The site on the bacterial endoribonuclease YbeY posed a mixed chemical problem. Long, positively charged side chains lay among exposed β-strands and patches of aliphatic and aromatic surface. An antibody settling there had to accommodate both kinds of chemistry, and pay for any water it stripped from polar groups.

Target sequence: MKVWLNQRQRGRRVSKKLVTSVLRRVFESENRDGEISILFLDDNGILKLNRKYRGIERPTDVLSFALNQGDFPDPQPEMWGDIVISVETAARQAVEAGDSFEDEITRLLVHGALHLLGYDHERSKKDAARMRRMEWKIISSMEKD

Starting antibody Fv: VH: QVQLQESGAEVMKPGASVKISCKATGYLTRVYIIEWVKQRPGHGLEWIGEIIFHWGSTYYNEKFKGKATFTADTSSNTAYMQLSSLTSEDSAVYYCARLLDDIFYWGQGTTLTVSS VL: DIELTQSPATLSVTPGDSVSLSCRASQSVLTKLHWYQQKSHESPRLLIKYASTLESGIPSRFSGSGSGTDFTLSINSVETEDFGMYFCQQFYDLEYTFGGGTKLEIK

Nothing was tested at the bench: all structures and changes in binding were computed. Each candidate was made from, and compared with, the best design so far, called the template. Numbering runs sequentially along each chain, rather than by an antibody scheme. Antibody residues are marked heavy or light.

## Candidate 1: heavy D101E

Heavy D101, in CDR-H3, formed a salt bridge with target K16 and a backbone-to-backbone hydrogen bond with target L5. Lengthening it to glutamate left computed binding about level, and the template stayed. The glutamate gave up the L5 bond but still paired with K16, suggesting that the charge pair tolerated a longer reach.

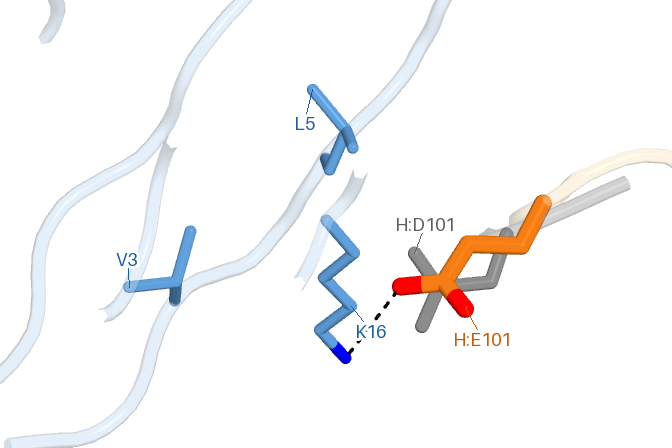
Heavy D101E beside target V3, L5 and K16, with the old side chain gray, the new one orange and target residues blue. The close-ups each come from a single predicted structure, whose polar contacts are dashed; a bond that most other predictions lack is treated as absent in the text.

## Candidate 2: heavy D101A

Heavy D101A removed the carboxylate that faced target K16. Computed binding went down sharply, and the mutation was dropped. No reliable pose emerged, so there were no new contacts to inspect, but the contrast with glutamate pointed to the negative charge.

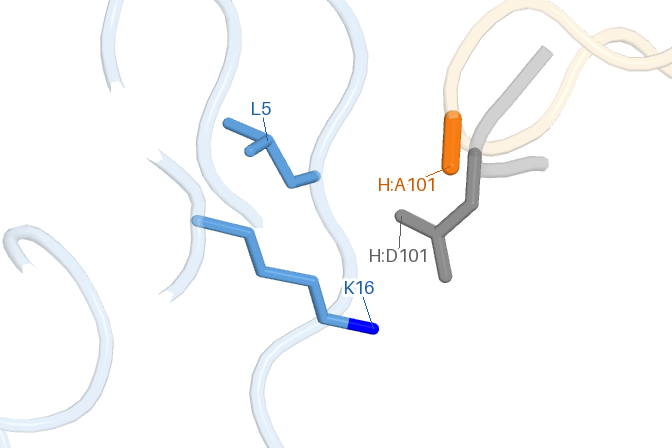
Heavy D101A with target L5 and K16.

## Candidate 3: heavy E50R

Heavy E50, in CDR-H2, lay against target R8 and made a salt bridge with it. Reversing the charge with E50R sent computed binding far down, leaving the template unchanged. The antibody could not be placed with confidence. An attractive pair had probably become a repulsion between arginines.

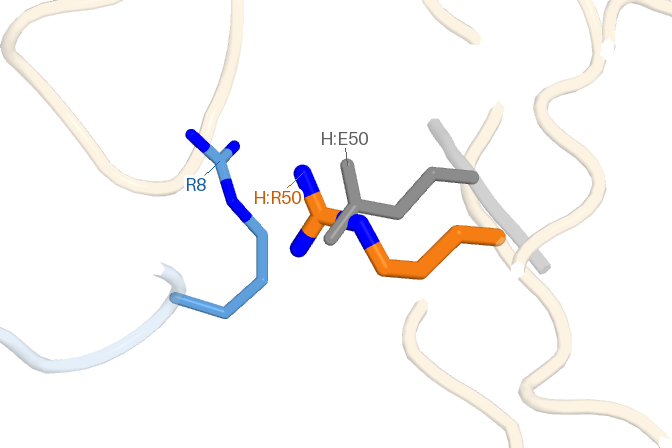
Heavy E50R with target R8.

## Candidate 4: heavy W55I

Heavy W55I shrank a CDR-H2 tryptophan that covered target L39, L49, Y53, F65 and V84 and hydrogen-bonded through its backbone to target K52. Computed binding went up, and this candidate became the template.

The isoleucine rested on target K48 and L49, while heavy E50 and light L94 lost some packing elsewhere. A compact hydrophobic group may have fitted this helix more comfortably than the broad indole ring. Touching more of the target had not meant a better predicted fit.

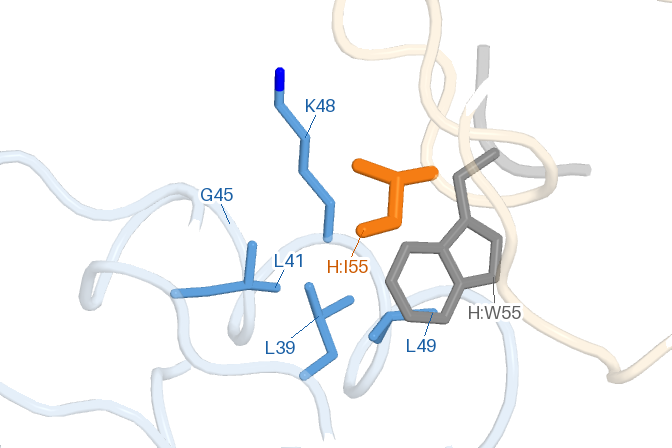
Heavy W55I near target L39, L41, G45, K48 and L49, with the old binder superimposed on the new pose.

## Candidate 5: heavy T29K/light Y96W

Heavy T29K/light Y96W altered both chains. The threonine had touched target S37, M79 and D82, hydrogen-bonding to the last, and the tyrosine had hydrogen-bonded to target R8. A steep fall in computed binding followed, and neither mutation was kept.

The pose became uncertain. Both replacements were larger and removed a hydroxyl, so crowding or a lost hydrogen bond was plausible at either position, but their effects could not be separated.

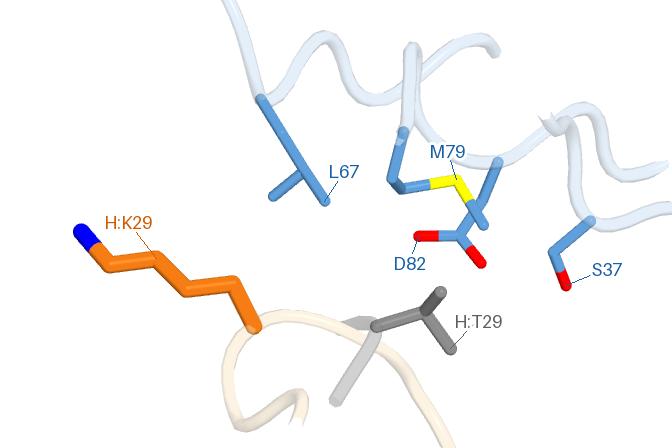
Heavy T29K near target S37, L67, M79 and D82, with the variant overlaid on the earlier design's pose.

## Candidate 6: heavy H54A

Heavy H54, in CDR-H2, hydrogen-bonded to target Y53 and, through its backbone, to target K52. Trimming it to alanine raised computed binding, so H54A joined W55I in the template. Only the backbone bond remained. The contacts did not explain the gain, though the histidine's hydrogen bond may not have repaid the cost of fitting and desolvating its ring.

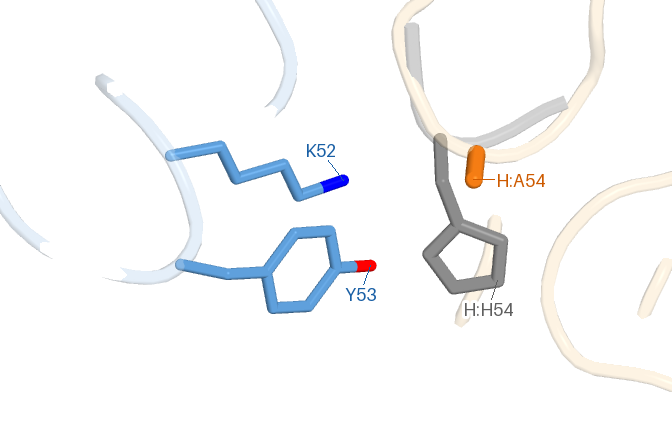
Heavy H54A with target K52 and Y53.

## Candidate 7: heavy D101M

In this template, heavy D101 hydrogen-bonded to target L5 and N6 while pairing with target K16. Heavy D101M substituted a flexible, neutral side chain. Computed binding went down heavily, and the aspartate stayed.

Methionine lay against target W4, L5 and K16 and preserved the backbone bonds to L5 and N6. It could neither form the salt bridge nor accept the carboxylate's hydrogen bond from the L5 backbone, and the added packing apparently fell short of compensating.

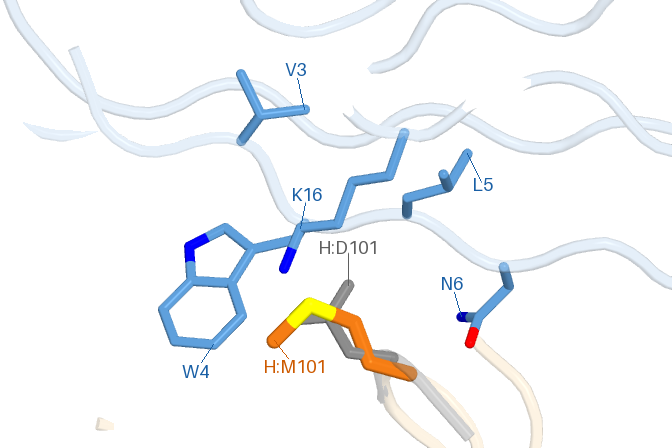
Heavy D101M among target V3, W4, L5, N6 and K16.

## Candidate 8: heavy D101Y

Heavy D101Y replaced the same aspartate, the partner of target L5, N6 and K16, with an aromatic ring bearing a hydroxyl. The loss in computed binding was again large, and the template held.

Tyrosine touched target W4, L5 and K16 and hydrogen-bonded to the backbone of target V3. Small, flexible and aromatic neutral residues had now all fared badly where glutamate was tolerated, making charge the likeliest requirement.

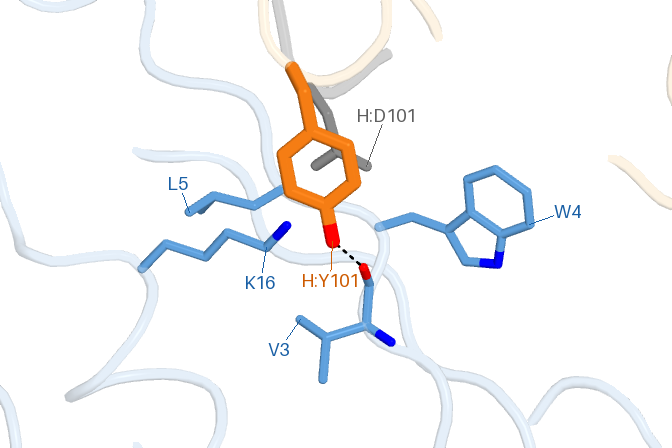
Heavy D101Y with target V3, W4, L5 and K16.

## Candidate 9: heavy V31T/I55W

Heavy V31T/I55W added a hydroxyl in CDR-H1 and restored the CDR-H2 tryptophan. The valine had contacted target L39, F65 and D82, with a backbone bond to D82, and the isoleucine had touched target K48 and L49. Computed binding dropped a long way, and both mutations were discarded.

Threonine gained a hydrogen bond to target S37 but lost F65 and the D82 bond. Tryptophan returned to L49, Y53 and F65. The earlier result at heavy 55 made tryptophan a suspect, although threonine could have contributed.

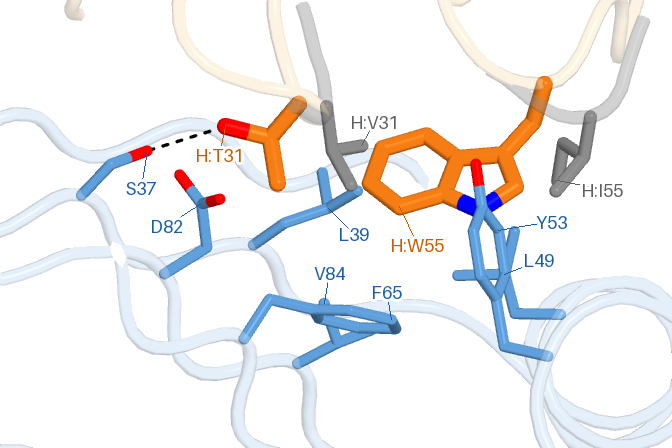
Heavy V31T/I55W with target S37, L39, L49, Y53, F65, D82 and V84.

## Candidate 10: heavy I33V

Heavy I33V shortened a CDR-H1 side chain that rested on target N6 and R8. Computed binding hardly moved, so isoleucine remained. The valine only grazed those residues, implying that this packing contributed little.

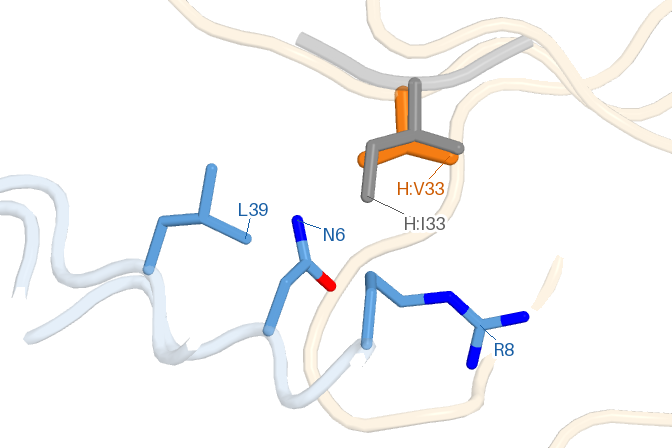
Heavy I33V near target N6, R8 and L39.

## Candidate 11: heavy D102M

Heavy D102 had formed a salt bridge with target R13 in the starting design, but in the current template it merely brushed target N6. With methionine there, computed binding went up, and D102M was carried forward.

The new residue lay along target N6 and Q7 and made a backbone hydrogen bond to N6. Nearby, heavy D101 gained contact with target W4 and lost its backbone-to-backbone bond with L5. An unpaired carboxylate had probably been worth less than a side chain able to cover the strand. The same substitution thus had opposite predicted effects at adjacent aspartates, only one of which had a charged partner.

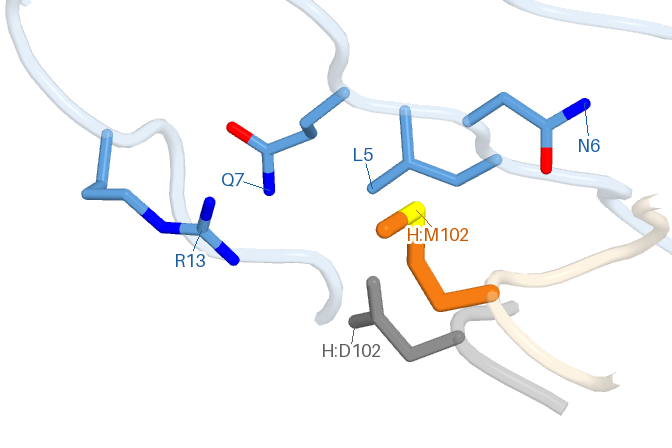
Heavy D102M with target L5, N6, Q7 and R13.

## Candidate 12: light Y96D

Light Y96, in CDR-L3, both pressed against target R8 and hydrogen-bonded to it. Light Y96D placed a negative charge at this position. Computed binding went down, and tyrosine was retained. The short aspartate scarcely reached R8 and formed no salt bridge, so opposite charge was apparently no substitute for the tyrosine's reach and flat surface.

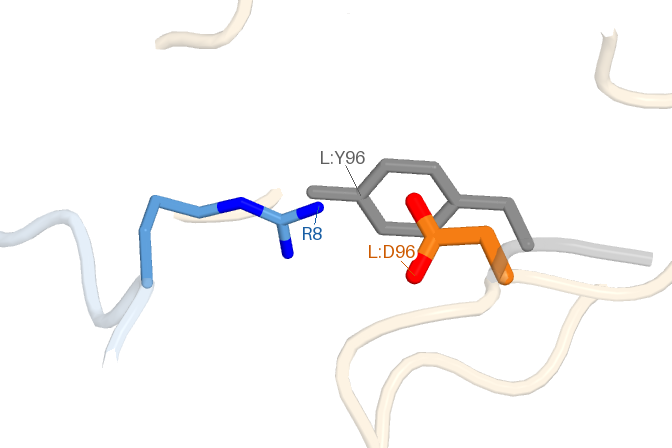
Light Y96D with target R8.

## Candidate 13: heavy R30I

Heavy R30, in CDR-H1, leaned on target Y53 and F65 and bonded through its backbone to target D82. Exchanging it for isoleucine made no appreciable difference to computed binding, and the template stood. Isoleucine reproduced all those contacts, which suggested that the arginine's charge mattered little.

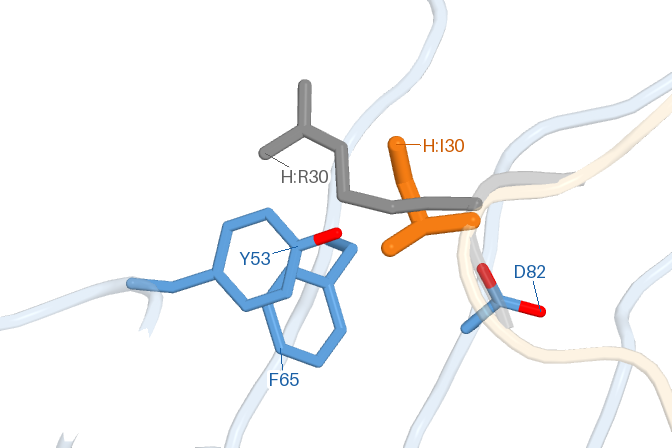
Heavy R30I with target Y53, F65 and D82.

## Candidate 14: heavy G56D/light L94F

Heavy G56D/light L94F changed a glycine with no stable target contact and a leucine that touched target R8, Q9 and R10, with a backbone bond to R8. Computed binding rose, and both mutations entered the template.

Phenylalanine kept the backbone bond and lay against R8 and R10, while the aspartate found no lasting partner. Aromatic rings can pair well with arginines, and an added acid might attract a basic surface from a distance. Neither mutation was tried alone, so the source of the gain remained open.

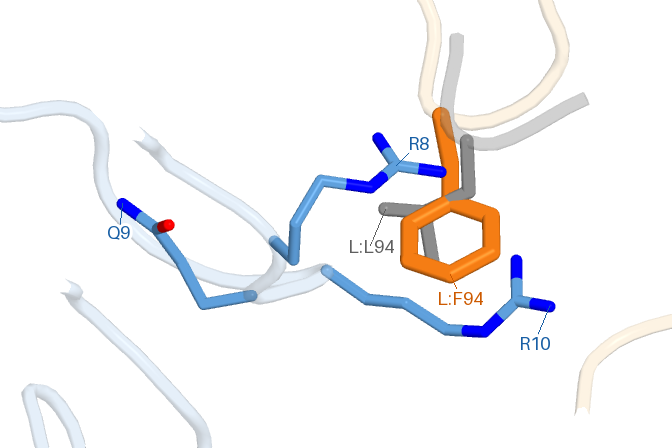
Heavy G56D/light L94F, with target R8, Q9 and R10 drawn.

## Candidate 15: heavy R30Y

Heavy R30Y put an aromatic ring where arginine touched target Y53 and F65 and made its backbone bond to target D82. Computed binding stayed essentially flat, and the mutation was not adopted. Tyrosine instead contacted target F65, L67 and F72, hydrogen-bonding to the F72 backbone. All three residues compared here kept F65 and the D82 bond, perhaps explaining the tolerance.

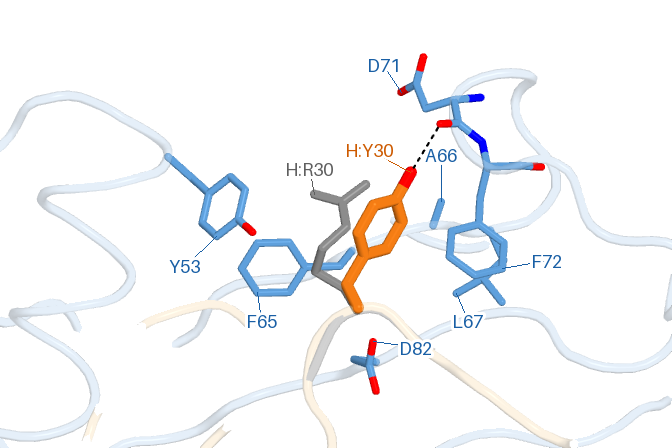
Heavy R30Y with target Y53, F65, A66, L67, D71, F72 and D82.

## The resulting design

Candidate 14 was the best overall, carrying heavy H54A/W55I/G56D/D102M and light L94F. Its computed binding was far above that of the starting antibody, and its interface was predicted with confidence.

Final antibody Fv: VH: QVQLQESGAEVMKPGASVKISCKATGYLTRVYIIEWVKQRPGHGLEWIGEIIFAIDSTYYNEKFKGKATFTADTSSNTAYMQLSSLTSEDSAVYYCARLLDMIFYWGQGTTLTVSS VL: DIELTQSPATLSVTPGDSVSLSCRASQSVLTKLHWYQQKSHESPRLLIKYASTLESGIPSRFSGSGSGTDFTLSINSVETEDFGMYFCQQFYDFEYTFGGGTKLEIK

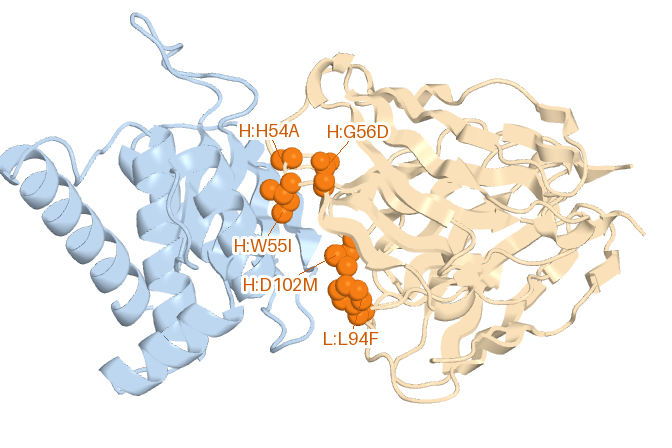
The final complex, with the target pale blue, the antibody pale orange and the side chains that differ from the start as orange spheres.

## What the predictions favored

The predictions favored acids where they had a definite partner: aspartate or glutamate at heavy 101 for target K16, and glutamate at heavy 50 for target R8. Light Y96 supported R8 with its ring and hydroxyl. Light F94 also lay there, though its benefit was seen only together with heavy D56.

Elsewhere they favored uncharged side chains of suitable size: alanine at heavy 54, isoleucine at heavy 55 against target K48 and L49, and methionine at heavy 102 along target N6 and Q7. Heavy T29 and V31 held target D82 and were best left alone on the available evidence, while heavy 30 and 33 tolerated the changes tried.

The choices to avoid were a neutral residue at heavy 101, arginine at heavy 50, aspartate at light 96 and a return to tryptophan at heavy 55, along with the heavy T29K/light Y96W pair. Extra packing did not make up for a lost anchoring salt bridge in computed binding.